Scientist: The target is a DUF2283 domain-containing protein: MKLHVVYNKDGDIVAAARVDTTAPVRIRPNADEQAGHRAADVYVPAEYHHYDLAGVCQNLKVDVKSKSPDLKPKD

The starting antibody Fv, numbered sequentially along each chain, is: VH: EVQLVESGGGLVQPGGSLRLSCAASGFTISDVFIHWVRQAPGKGLEWVAYISTDLDSISYADSVKGRFTISADTSKNTAYLQMNSLRAEDTAVYYCARLGGEFGSVQGLDYWGQGTLVTVSS VL: DIQMTQSPSSLSASVGDRVTITCRASQSVRYLVAWYQQKPGKAPKLLIYSASNLQSGVPSRFSGSRSGTDFTLTISSLQPEDFATYYCQQSLKLPLTFGQGTKVEIK

The two are predicted to dock like this:
Amino acid sequence: MKLHVVYNKDGDIVAAARVDTTAPVRIRPNADEQAGHRAADVYVPAEYHHYDLAGVCQNLKVDVKSKSPDLKPKD
Amino acid sequence: EVQLVESGGGLVQPGGSLRLSCAASGFTISDVFIHWVRQAPGKGLEWVAYISTDLDSISYADSVKGRFTISADTSKNTAYLQMNSLRAEDTAVYYCARLGGEFGSVQGLDYWGQGTLVTVSS
Amino acid sequence: DIQMTQSPSSLSASVGDRVTITCRASQSVRYLVAWYQQKPGKAPKLLIYSASNLQSGVPSRFSGSRSGTDFTLTISSLQPEDFATYYCQQSLKLPLTFGQGTKVEIK
């Protein structure tokens, strides 16, 4: 499962959308560069596939200390 | 008004197959995750699989991978568990349950069916 | 896999007693723990989700709490209808795992 995520400098996800959907095309969330946000496409690890988009935003974050953006549980 | 009803359980020999159904009413199954959880006689609860049709997302417990297939028919508001190559250790009451309310607001299996018994015996 | 270890395995108590059941996760599960009640011959019923949130329609004598990887279900004043087996369950990551259960018997 591949998501487009927008996240802050601490890795907190502020917006997410599915990348590979057959539903009507949705505009991908843009990063607000003035707020210090970044955007990336990430694969959700299989152990977290039971989260919907709200669940991802509430429970996972981006690991900002890695060159490759990965999702990990929030603290 | 939210209801889940399992059916399709019964007695089957080892190596046999069964298809379980989980008919939902009072909500649309494409809005939630549908999970299967089983309970062997006198034992605890074991998660088996889930499906989310909206997210095109399926996963299985290692103990059933390659033998069980979860699916759904949204037009019938029904989920299915196809069980092949059944073994004695698959003997259990099989429950279907939904994960969360609308929009994922509840982080628990908030509604369960009454279960259907699968017995795998010679 | 994350193991959920419940204690005690069983207990007997009188009506009106305060009952405490503990569940320990083998690693951090944050607050993503649910508690279920199961009566003989019935499906499990959700009591608590996200460690401490009371499910709609559940009596207020039930409460949940977290300390690190330790989770507690408390029944403040045990009632005759609380005779059941109780399970904790983590949902941080797959596979979803349950504790082995705690059987509560009324004296």

All structures and binding effects here, however plausible, are computed rather than measured.

What does VL L32F, in CDR-L1, do?

Colleague: Predicted affinity decreases sharply. L32 rests against the target's N59, and with phenylalanine the model finds no reliable binding mode. The ring may be too bulky for that spot.

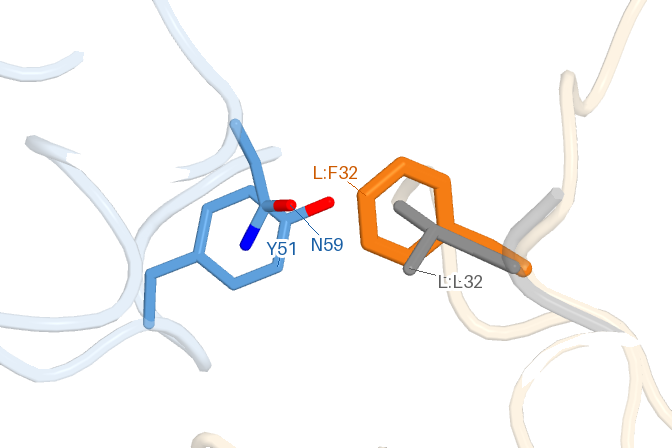
VL L32F near target Y51 and N59, with the old side chain gray, the new one orange and target residues blue. The close-ups each come from a single predicted structure, whose polar contacts are dashed; only those that persist from model to model count as bonds in the text.

Scientist: And VL S91T, in CDR-L3?

Colleague: It is predicted to be deleterious. The backbone of S91 hydrogen-bonds to target H50 and Y51. Threonine leaves the pose uncertain, perhaps because its extra methyl disturbs that close approach.

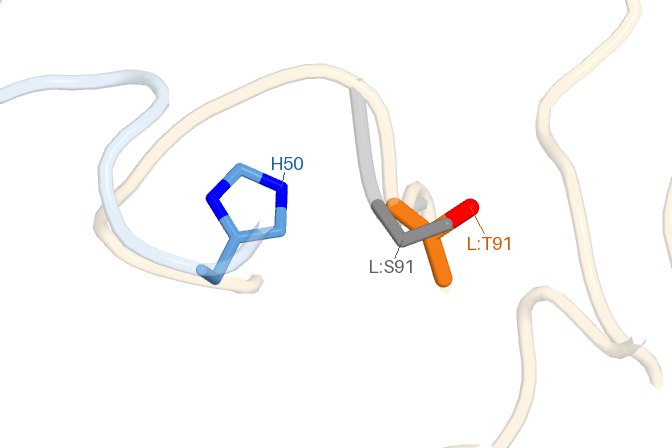
VL S91T beside target H50.

Scientist: What about VH F33L with VL Y31R, L32Y and L94I?

Colleague: That design is far less likely to bind, by the model. In the template, still the starting antibody, VH F33 in CDR-H1 lies against target H50, Y51 and D52. VL Y31 and L32 meet target N59, while VL L94 in CDR-L3 meets E47 and H50. No dependable complex emerges, and the blame cannot be divided.

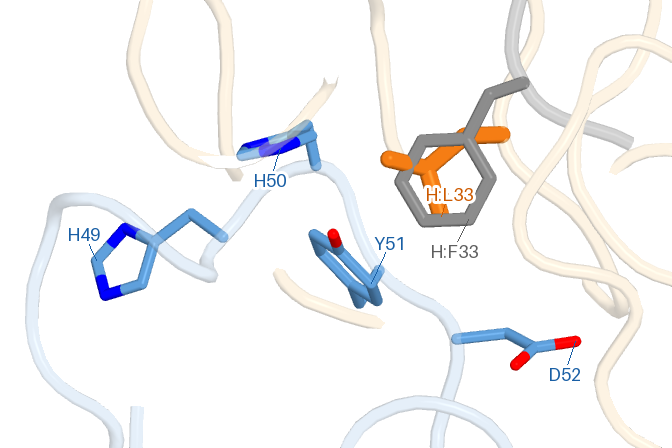
VH F33L with target H49, H50, Y51 and D52.

Scientist: Suppose VH F33I and G104D are combined with VL L32K and S91Y.

Colleague: Predicted affinity falls steeply, with no convincing pose. VH G104, in CDR-H3, grazes target D52, so an aspartate there could be repelled. The other substitutions all alter contacting residues and could matter as much.

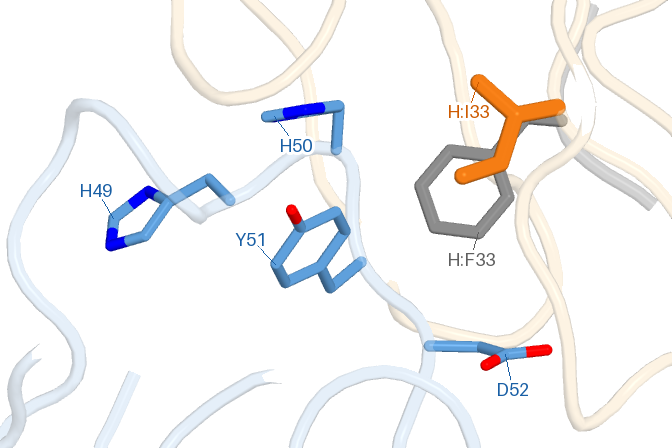
VH F33I with target H49, H50, Y51 and D52.

Scientist: How does VH Y50V fare alongside VL S91R, K93I and L94K?

Colleague: The set is predicted to be strongly deleterious. VH Y50, in CDR-H2, packs on target H49 and H50 and hydrogen-bonds to the H49 backbone, while VL K93 forms a salt bridge with target E47. The design gives up that ring and that charge while reshaping CDR-L3, and cannot be placed confidently.

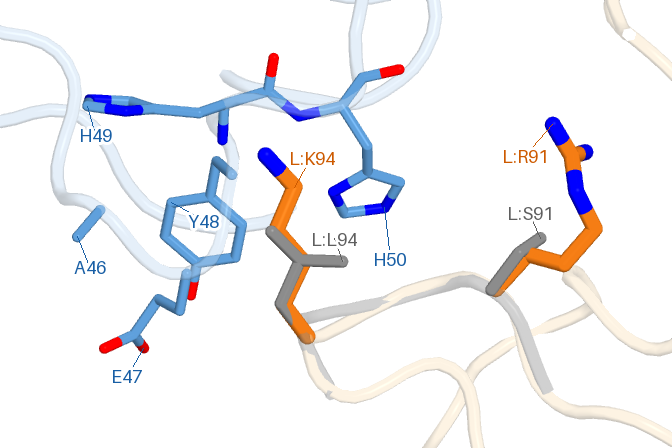
VL L94K and S91R, laid onto the template's pose, with target A46, E47, Y48, H49 and H50.

Scientist: And VL L94N alone?

Colleague: Predicted affinity decreases, and the pose becomes doubtful. L94 makes a backbone-to-backbone hydrogen bond with target E47 and packs on E47 and H50. Asparagine could offer the same backbone, so the leucine's nonpolar surface probably matters.

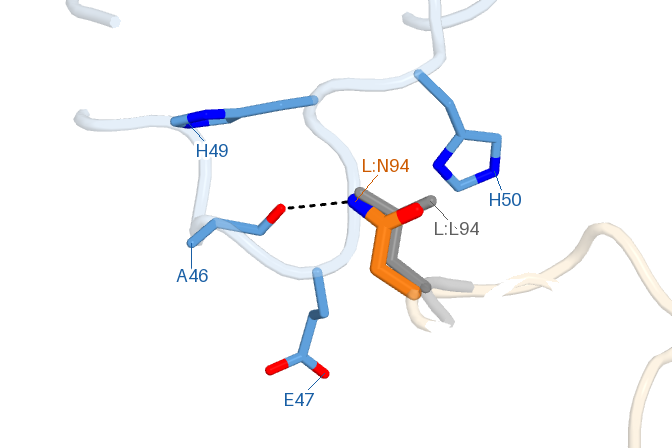
VL L94N with target A46, E47, H49 and H50.

Scientist: What happens with VL L32M?

Colleague: By the model, it is less likely to bind, though the drop is smaller than with phenylalanine. Methionine is also hydrophobic, yet gives no settled pose. The fit against target N59 seems to depend on leucine's shape.

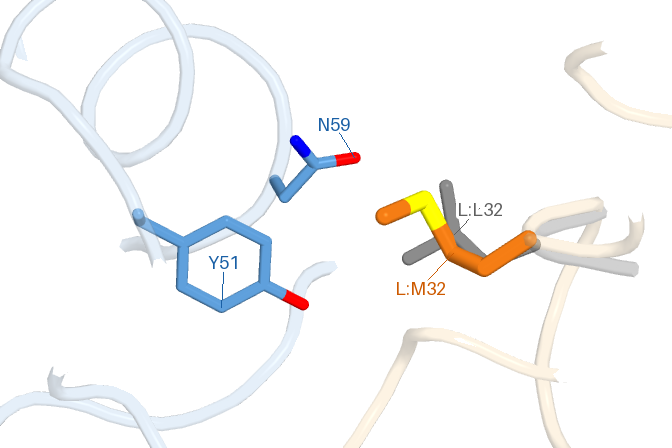
VL L32M near target Y51 and N59.

Scientist: What about VH V106L, in CDR-H3?

Colleague: Predicted affinity increases. Valine makes no lasting target contact, whereas leucine packs on target Y51 and on N59 in the helix. One more carbon apparently lets it reach that surface. This design becomes the template.

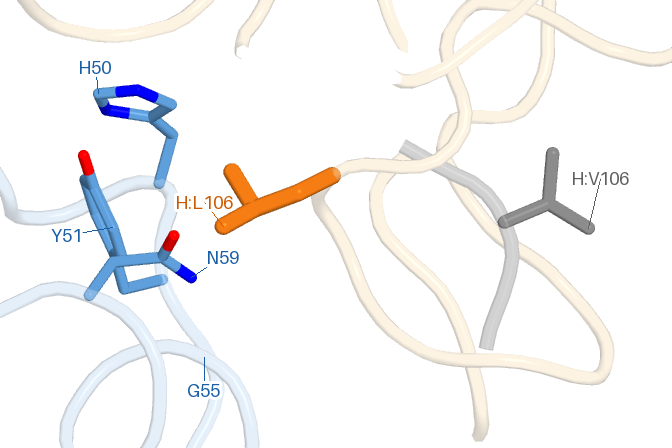
VH V106L, with the old binder laid onto the new pose, near target H50, Y51, G55 and N59.

Scientist: On that template, what does VH F33W do?

Colleague: It is predicted to be beneficial and is carried forward. Phenylalanine touches target H50, Y51 and D52, and tryptophan only D52. However, VH S105 now packs on target D52 and VH L106 on target G55, so the larger ring may help by repositioning CDR-H3.

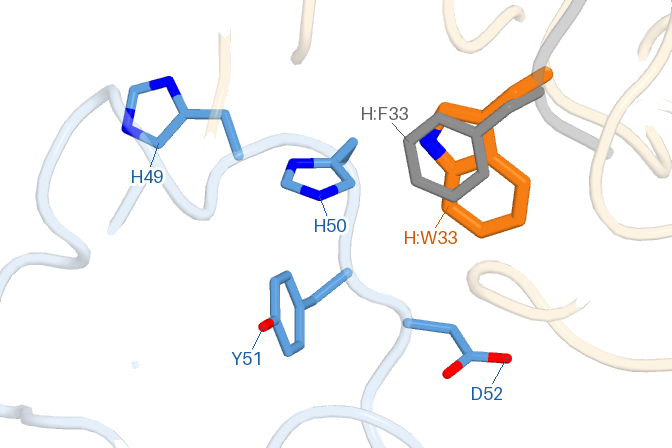
VH F33W with target H49, H50, Y51 and D52.

Scientist: Take VH Y50F with VL L32K, L92I and L96I.

Colleague: Predicted affinity drops heavily, and no trustworthy pose remains. VH Y50 loses the hydroxyl that can bond to the target's H49 backbone, and VL L32 turns charged beside target N59. In CDR-L3, L92 bonds through its backbone to target Y51 and packs on P73, while L96 skims H50. These conservative-looking isoleucines branch nearer the backbone, but no single cause is isolated.

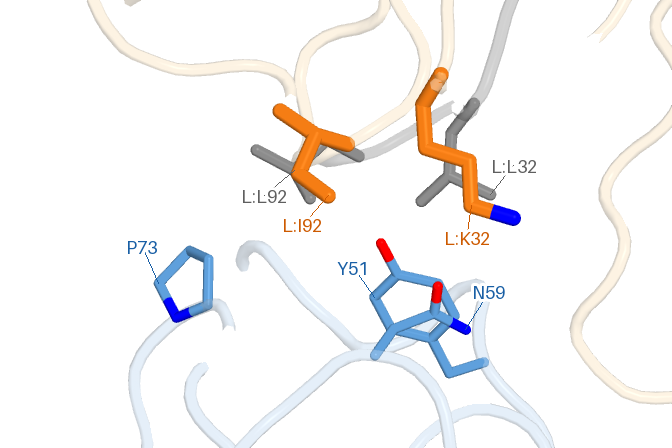
VL L92I and L32K with target Y51, N59 and P73.

Scientist: And VH F103G with G104H, both in CDR-H3?

Colleague: The pair is more likely to bind, by the model, and enters the template. F103 has no stable target contact, and G104 only brushes target D52. Both new residues just brush D52 too, while VH L106 renews its packing on target N59. Moving the glycine may let the loop settle differently, though the contacts explain little.

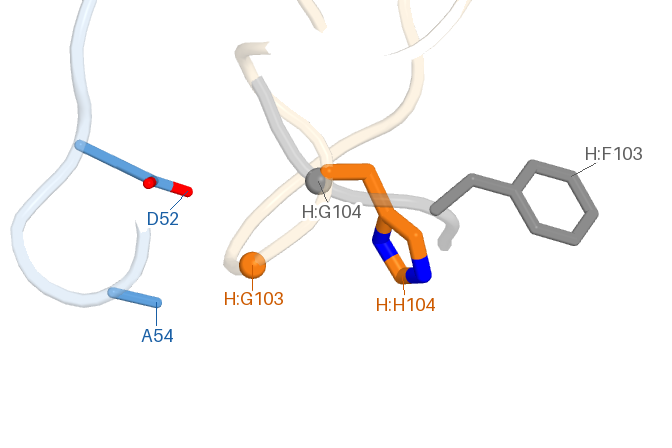
VH G104H and F103G near target D52 and A54.

Scientist: What if VH W33F now restores the phenylalanine?

Colleague: Predicted affinity decreases, so tryptophan stays. Phenylalanine adds target H50 to the D52 contact, but VH L55 in CDR-H2 loses its packing on target R18. In these surroundings, the larger ring may support neighboring loops better.

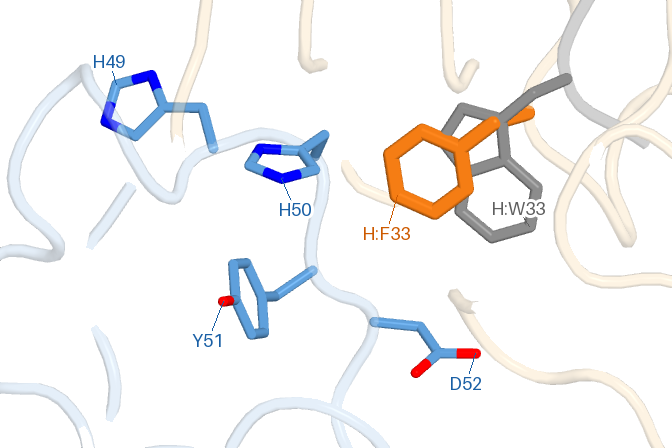
VH W33F with target H49, H50, Y51 and D52.

Scientist: How about VL K93R with L96F?

Colleague: They are predicted to be highly deleterious. Arginine still packs on target E47 and Y48 but lacks lysine's salt bridge, and F96 leans more firmly on target H50. Meanwhile VH Y50 loses its hold on target H50, and VH S57 its bond to the target's H49 backbone. New contacts from VH to target H49 and M1 apparently fail to compensate.

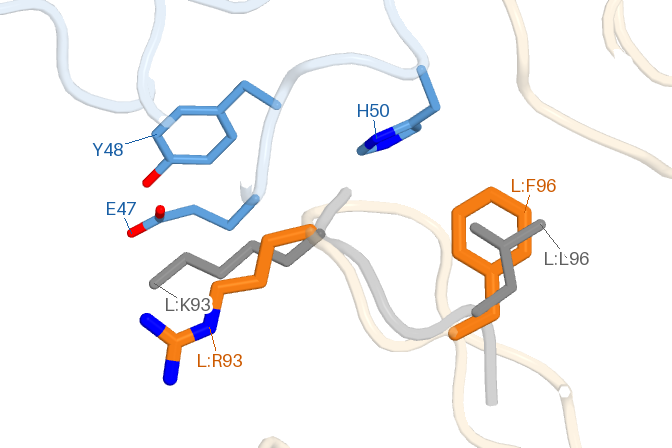
VL K93R and L96F with target E47, Y48 and H50.

Scientist: What does VH G100S do in CDR-H3?

Colleague: It makes binding less likely, by the model. Neither residue keeps contact with the target, but VH L106 comes away from target G55. Glycine may permit a loop shape that serine resists.

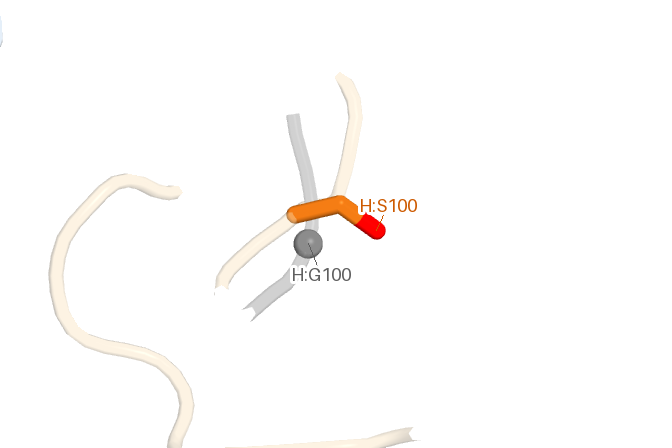
VH G100S, with no target residue close enough to be drawn.

Scientist: And VL L92A with L94I?

Colleague: Predicted affinity decreases greatly, with no credible pose. Alanine shortens the side chain lying on target P73, and isoleucine reshapes the one on E47 and H50. Either might also unsettle this loop's backbone bonds to the target.

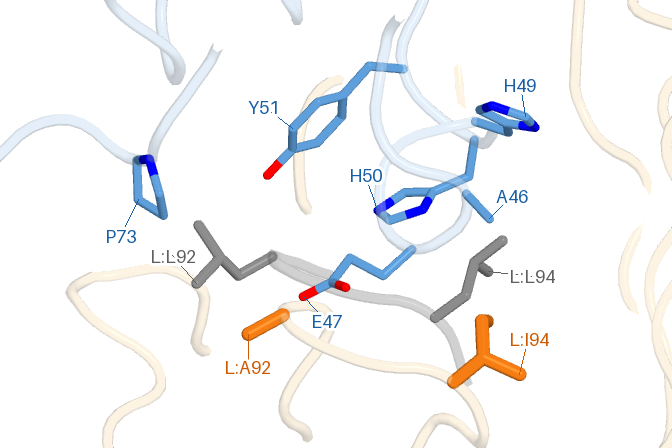
VL L94I and L92A with target A46, E47, H49, H50, Y51 and P73.

Scientist: What about VH W33F, Y50T and L99S with VL Y31Q?

Colleague: The combination is predicted to be beneficial and becomes the template. VH F33 spreads across target H49 to D52, where tryptophan touches only D52. VH T50 gives up tyrosine's bonds to the target backbone, VL Q31 loses the bond to target N59, and VH position 99 makes no steady contact either way. Target R18 loses VH L55 packing but gains a hydrogen bond from the VH D54 backbone and a salt bridge with VH D56. VH H104 also packs on target A54. Since W33F alone is predicted to be deleterious, its surroundings seem decisive, perhaps through room left by T50.

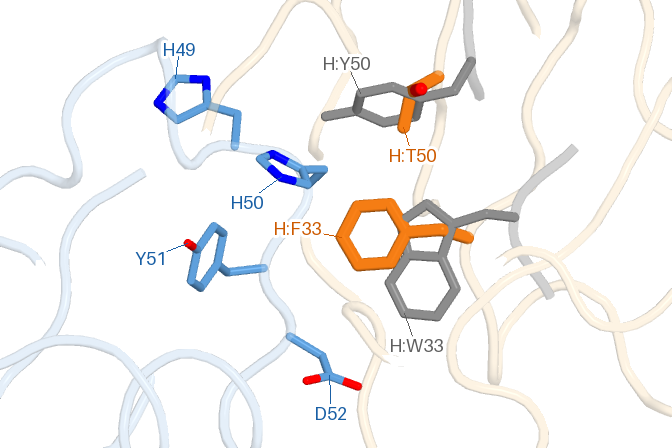
VH W33F and Y50T with target H49, H50, Y51 and D52.

Scientist: Which design is best overall?

Colleague: That last one, with a confident modelled interface and much higher predicted affinity than the start. It carries VH Y50T, L99S, F103G, G104H and V106L, plus VL Y31Q: VH: EVQLVESGGGLVQPGGSLRLSCAASGFTISDVFIHWVRQAPGKGLEWVATISTDLDSISYADSVKGRFTISADTSKNTAYLQMNSLRAEDTAVYYCARSGGEGHSLQGLDYWGQGTLVTVSS VL: DIQMTQSPSSLSASVGDRVTITCRASQSVRQLVAWYQQKPGKAPKLLIYSASNLQSGVPSRFSGSRSGTDFTLTISSLQPEDFATYYCQQSLKLPLTFGQGTKVEIK

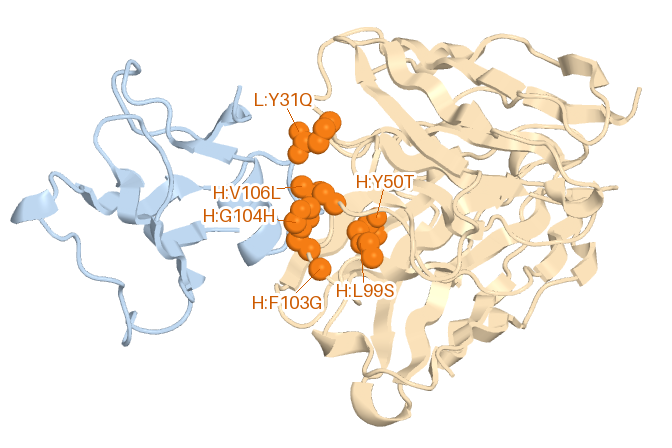
The final complex, with the target pale blue, the binder pale orange and side chains that differ from the start as orange spheres.

Scientist: So what does this target want from a binder?

Colleague: The predictions favor covering its E47 to D52 loop and the neighboring helix. In VL, that means backbone hydrogen bonds from positions 91, 92 and 94, with a small serine at 91 and leucines at 32 and 94. R30, L92, K93 and L96 also stay, although the K93 salt bridge is absent from the final design.

In VH, they favor an aromatic at 33 matched to its neighbors, glycine at 100, and a leucine at 106 that reaches target Y51 and N59. Polar partners complete the final interface: VH H104 for target Q58, VH S105 for target D52, and VH D56 for target R18. They disfavor replacing VL L32, even with another hydrophobic residue, adding bulk at VL 91, or making VL 94 polar.